User: A methionine in a loop of my target, a DUF7878 domain-containing protein from Actinomycetes, is surrounded by phenylalanines from a 63-residue minibinder. How does the rest fit?

Target: MTEVELVYDRLRTDDLRGTTQADYLVAFDAHIRLLEGDEVIYDEAGFPVVELARSLRIWLGDPGESDFEFDSMSYEEPGAIAIRNTPAGWVFGSVFAPSVWTNPAEWRAVDECCRHFIARVEADLDGLGLDPGDVLR

Starting binder: RRRRRRRRRLFRRLARLRNSGGLSERERDEFDDWFELFQRNRREFFLRVREFLERRERRRRAA

In silico complex, binder last:
């Protein structure tokens, strides 16, 4: 089956000056891509991937009854990444690329996609000497 | 697939100033209050960030 992925590269970690959660949430950015198979649904340079990981982690902890819309300090409009439950299943997309959404998927695929992304962010934070649980709380 | 509109990243501009050492000590203290504000009232958060950046820009032009 066509797999939905949230991936990133070119993580920037320069010039972290503070030690508050807010500092960590805004200090790191990367080039994010929302993929379905080989198709790029949405991509964005300088994306706050740590903030997204926190938001997804919180959302997954609330039994998945509601849609996800990324509410970020970096964007006045929510939904830079969105995950919506439709009658046909769950779809991923972005309000910044609204004409293309992924094919409907079951919750398991959503859960796996999001947890894989969070794990990647956690591993990068750990590699920087930070406590992922504290940063993403 | 076309973006609907250009996004503005007002808080990211502020964060870059903070990370680069471009904020005064007083301005850095204000930044921490804004994260708490964002969590409670996102509309007010963006208004205050916008106002802050506008005041800072006015000071630069006046200098």

Reply: All structures and binding effects here are computed predictions, not measurements. Binder F11, F35, F38, F45 and F46 gather around that methionine, target M73, while binder arginines pair with acidic target residues nearby. This design is our initial reference, and substitutions always refer to the binder.

User: Characterise the binding outcome of R9K+F38Q.

Reply: Predicted binding is impaired. In the reference, R9 pairs with target E44 and hydrogen-bonds to the A45 backbone, while F38 rests on target D71, S72 and M73. Lysine keeps the charge, so losing the ring may matter more, but the mutant has no reliable placement to check.

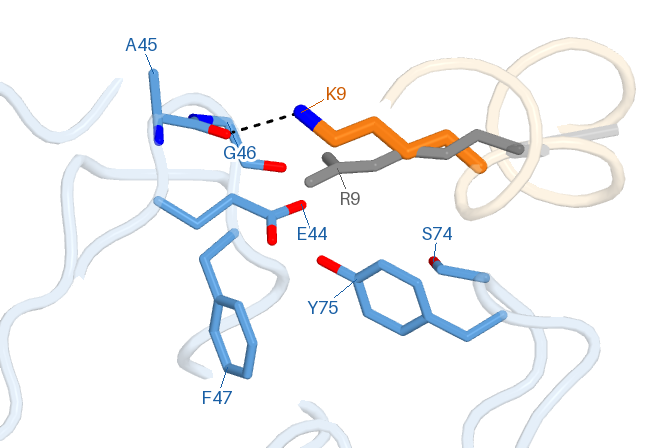
R9K near target E44 and A45, with the old side chain gray, the new one orange and target residues blue. These views use one predicted model apiece and draw its polar contacts as dashes; a bond that most other predictions lack is treated as absent in the text.

User: Is binding preserved, improved or reduced by R3N+S20R+F35Q+R50Y?

Reply: Reduced, the prediction says, with no trustworthy bound structure. R3 and S20 make little contact, but F35 covers target Q21, A22, L25 and M73, and R50 pairs with target E76. Losing that greasy cover or that charge could be responsible.

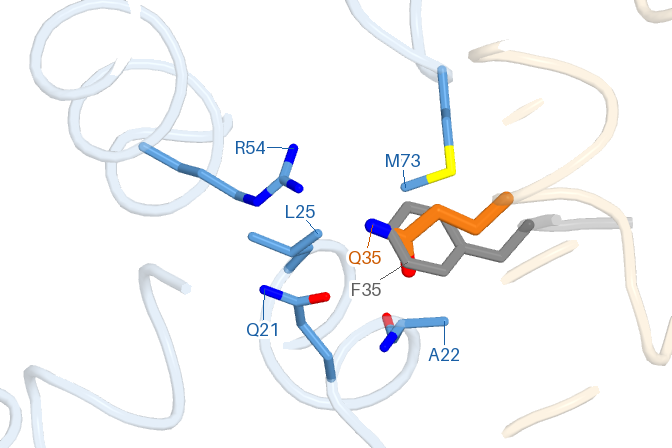
F35Q beside target Q21, A22, L25 and M73.

User: My colleague thinks R2W+R8Q+R42V binds worse than the reference. Do you agree?

Reply: Yes, as modelled, and its position becomes uncertain. R2 and R8 hardly engage, whereas R42 forms a salt bridge with target D71 and hydrogen-bonds to the Y75 and E76 backbone. Valine's side chain can do neither, making it the likeliest culprit.

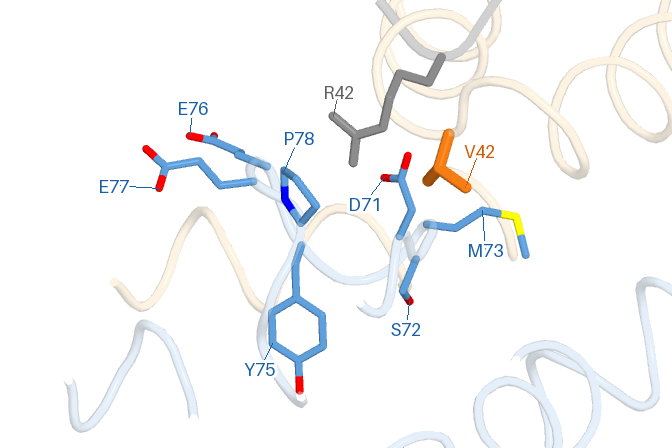
R42V near target D71, Y75, E76 and P78.

User: What does R7L+Q39D do?

Reply: It weakens predicted binding and leaves no dependable docking. R7 lies against target F96, and Q39 grazes target R54. Shifting charge toward negative may suit this acidic site poorly.

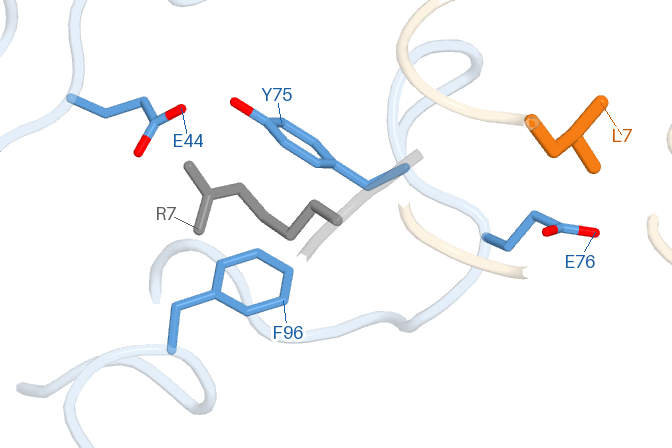
R7L near target E76 and F96, with the mutant laid onto the earlier pose.

User: Does F35M+F38I preserve, improve or reduce binding?

Reply: It reduces computed binding, and no convincing complex emerges. Both replacements are hydrophobic, yet both remove rings from target M73, suggesting that shape matters as well as greasiness.

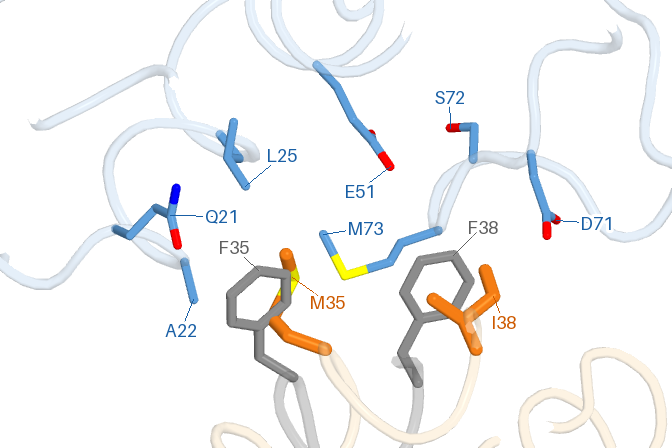
F35M+F38I around target L25, S72 and M73.

User: Is my colleague right that R1N+R12N binds more poorly?

Reply: No, predicted binding is comparable. Position 1 stays free. R12 gives up its salt bridge to target D29 and backbone bond to G46, but N12 hydrogen-bonds to target S74 and binder R4 settles on F96, perhaps compensating.

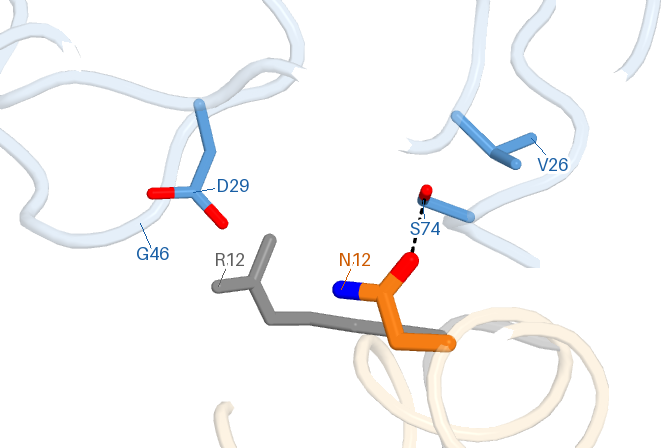
R12N among target D29, G46 and S74.

User: Characterise the effect of R4K+F11W+S20D+F38Y.

Reply: Predicted binding is essentially unchanged. K4 loses the pairing with target E77, and D20 makes no lasting contact. W11 retains target V26 and M73 and reaches S74, while Y38 keeps its packing and adds hydrogen bonds to target D71 and S72. Larger aromatics seem tolerated.

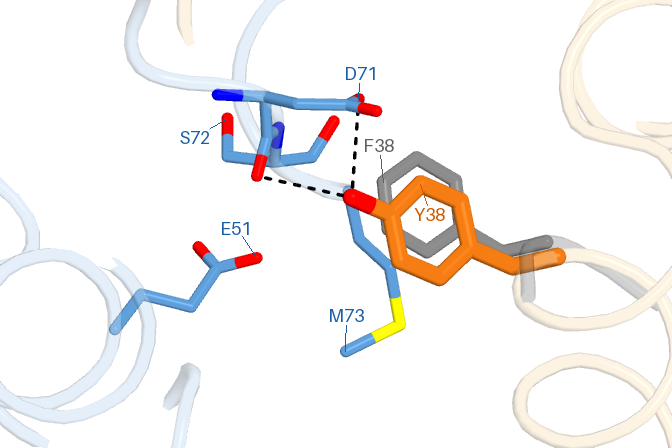
F38Y beside target D71, S72 and M73.

User: Is binding kept, raised or lowered by R4H alone?

Reply: Kept, according to the model. The salt bridge to target E77 disappears and binder N19 picks up target A27, so that bridge looks dispensable.

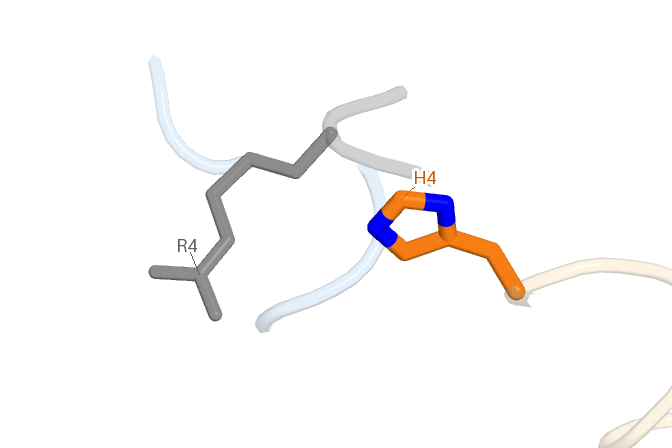
R4H, with the old binder laid onto the new pose and no target residue close enough to draw.

User: My colleague expects N19Y+Q39Y to bind worse. Your view?

Reply: The prediction agrees, and offers no reliable arrangement. N19 sits against target D15, with a backbone hydrogen bond to R17, while Q39 skims target R54. Bulky rings may crowd these edges.

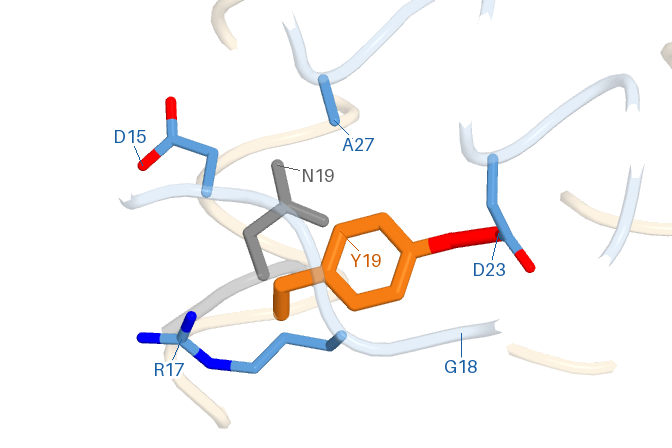
N19Y near target D15 and R17.

User: How does R5A+D32E fare?

Reply: Expected binding is about the same. R5 has no stable partner and D32 only brushes target T20, so little is lost when neither replacement engages.

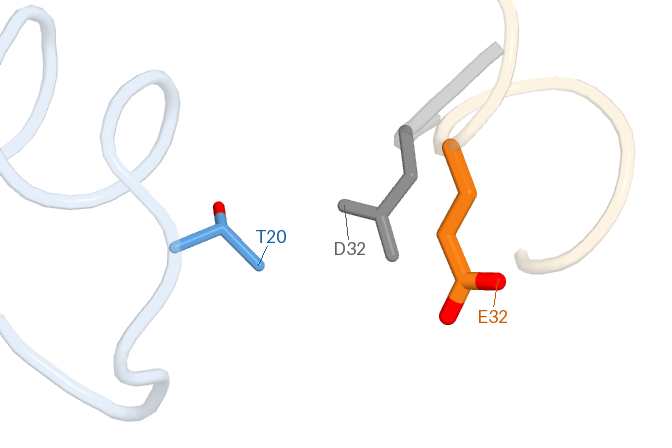
D32E near target T20.

User: Does R8F+R12K+A15L maintain, strengthen or weaken binding?

Reply: It strengthens predicted binding and becomes the reference. K12 trades target G46 for backbone bonds to V26 and A27, and pairs with both D15 and D29. L15 extends alanine's contact with target V26 to D15 and A27, binder R16 also meets D15, and F8 only skims S74. Fuller packing and charge pairing plausibly help, though no substitution is isolated.

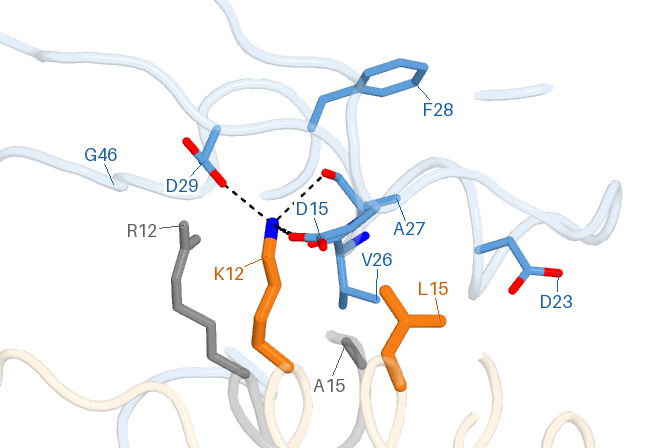
R12K+A15L beside target D15, V26, A27 and D29.

User: Would F11L bind more poorly, as my colleague suspects?

Reply: Yes, in this prediction. Leucine keeps target V26 and M73 and adds S74, but the binder shifts: R5 and F8 reach target E44 and G46, while D32 leaves T20. In this setting, the smaller side chain may seat the helix less favorably.

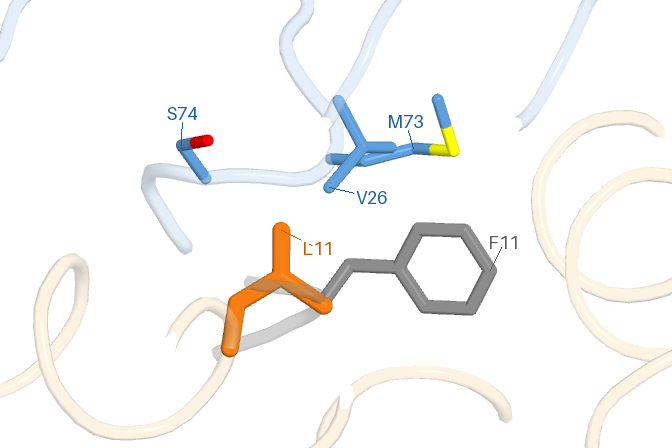
F11L beside target V26, M73 and S74.

User: Characterise R4H on the current reference.

Reply: Computed binding is unchanged, consistent with neither arginine nor histidine holding a target contact here.

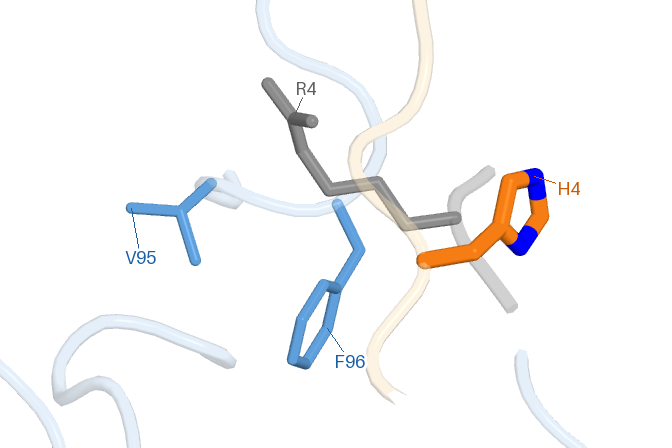
R4H near target V95 and F96.

User: Is binding preserved, improved or reduced with R4H+R7H+L14I+R18K?

Reply: Improved, as modelled, making this the reference. H4 meets target F96, H7 grazes S74 instead of E44, and K18 keeps the salt bridge to target D23. Position 14 stays off the target, and binder Q39 gains a hydrogen bond to target R54. These modest changes don't single out a cause.

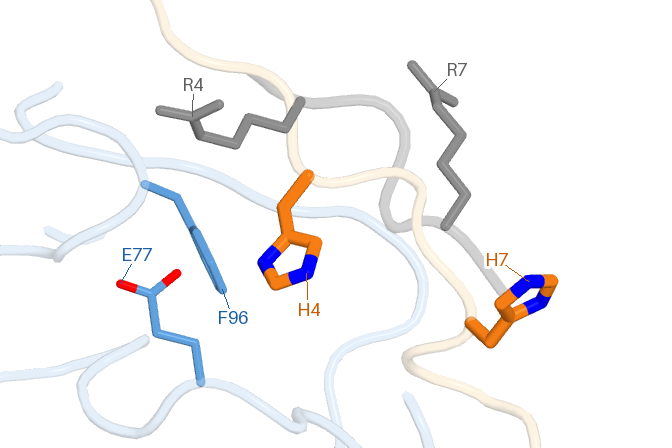
R7H+R4H near target E77 and F96, with the old binder laid onto the new pose.

User: My colleague says R3E+F35L+R50E binds worse. Is that so?

Reply: Yes, predicted binding falls. E3 stays free, L35 loses target A22, and E50 forfeits the salt bridge to target E76. Despite some new packing elsewhere, binder Q39 releases target R54 and binder D32 nears the like-charged target D23. Thinner packing and added negative charge could both hurt.

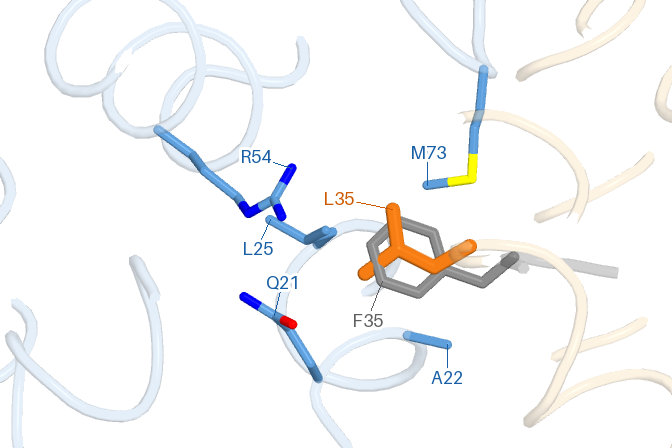
F35L beside target Q21, A22, L25 and M73.

User: What is the outcome of F8K?

Reply: Predicted binding holds level. Lysine keeps the packing on target Y75 and pairs with E44, while binder R9 pairs with target D29. Extra salt bridges need not pay, perhaps because charges must shed water to form them.

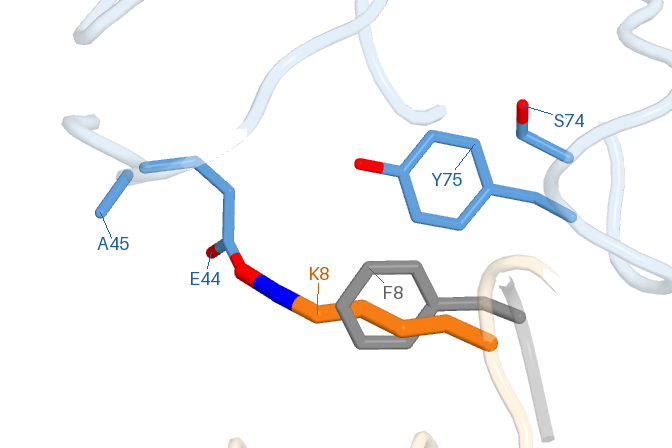
F8K near target E44 and Y75.

User: Does F8R+S20A preserve, improve or reduce binding?

Reply: It improves computed binding and is carried forward as the reference. The restored R8 exchanges packing on target Y75 for S74 and hydrogen-bonds to the G46 backbone, which may suit arginine's branched tip better than lysine's. Position 20 remains unengaged, though alanine could contribute by favoring a helix.

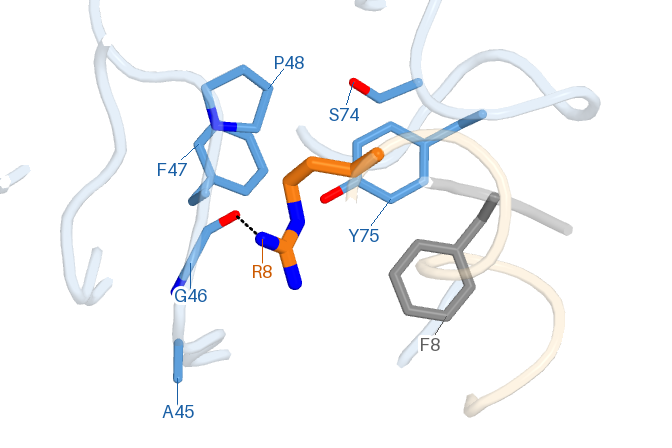
F8R near target G46, S74 and Y75, with the old binder laid onto the new pose.

User: Is H7Y+F11R+K18N+F38V a poorer binder, as my colleague believes?

Reply: Yes, far poorer by prediction, with no credible placement. The mutant replaces H7, now hydrogen-bonded to target E76, and K18, the partner of target D23. It also puts a charge where F11 covers target V26 and M73, and strips the F38 ring. Any of these could contribute.

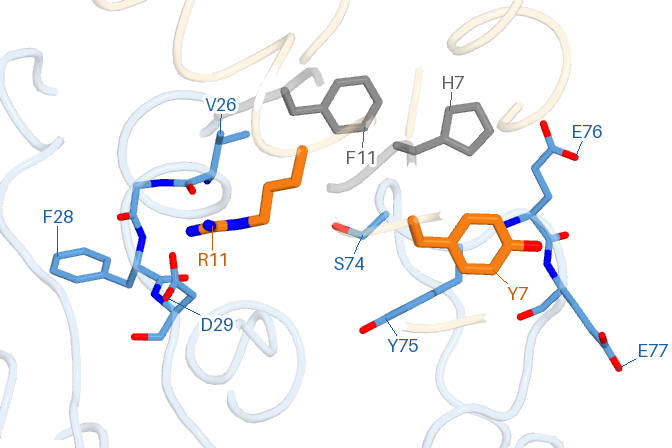
F11R+H7Y near target V26, S74 and E76, with the mutant laid onto the earlier pose.

User: Characterise F11L on this reference.

Reply: Predicted binding improves greatly, and this becomes the reference. Leucine keeps target V26 and M73. Binder H4 gains packing and a hydrogen bond with target E44, and H7 bonds to the M73 backbone, though D32 loses its bond to T20. Since F11L hurts on the earlier background, its value depends on context: it may let the remodelled first helix settle better.

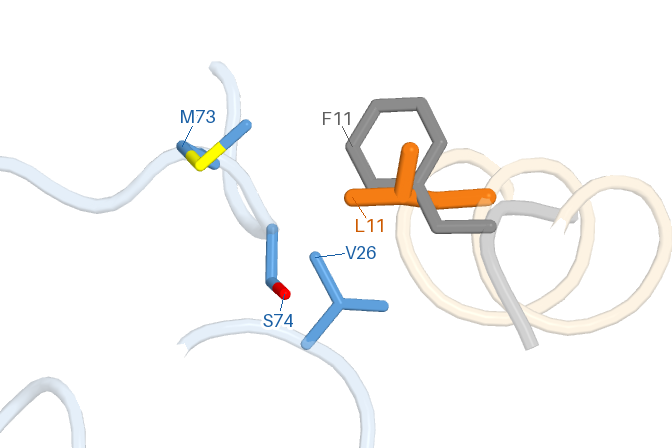
F11L beside target V26, M73 and S74.

User: Which design is best overall, and what does this target want?

Reply: That last mutant, predicted to bind far better than the start, with a confidently modelled interface.

Its sequence: RRRHRRHRRLLKRILRLKNAGGLSERERDEFDDWFELFQRNRREFFLRVREFLERRERRRRAA

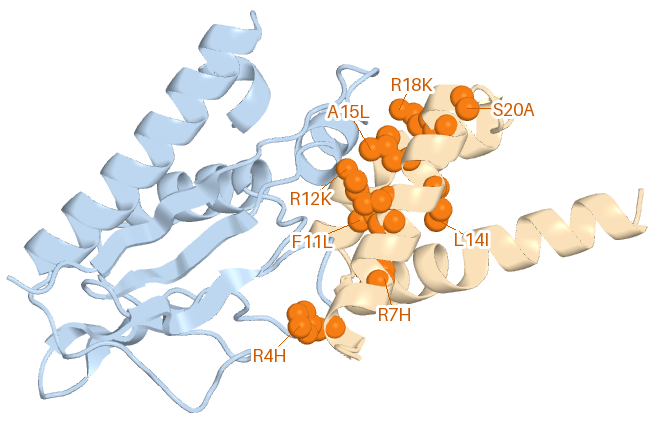
The final complex, with the target pale blue, the binder pale orange and side chains that differ from the start as orange spheres.

The predictions favor a hydrophobic collar around target M73, made of binder F35, F38, F45, F46 and L11, with L15 and F31 covering target V26. Leucine is favored at 11 only in the later background, alongside H4, H7 and R8.

Around this core, they favor positive side chains that meet acids and backbone carbonyls: binder R8 at target D29 and G46, K12 at D15 and D29, K18 at D23, R42 at D71, and R50 at E76.

They disfavor mutants that remove the ring at 35 or 38, put a charge at 11, enlarge 19 and 39, or lose the arginine at 42 or 50. Those warnings all come from combined substitutions, so individual blame remains an inference.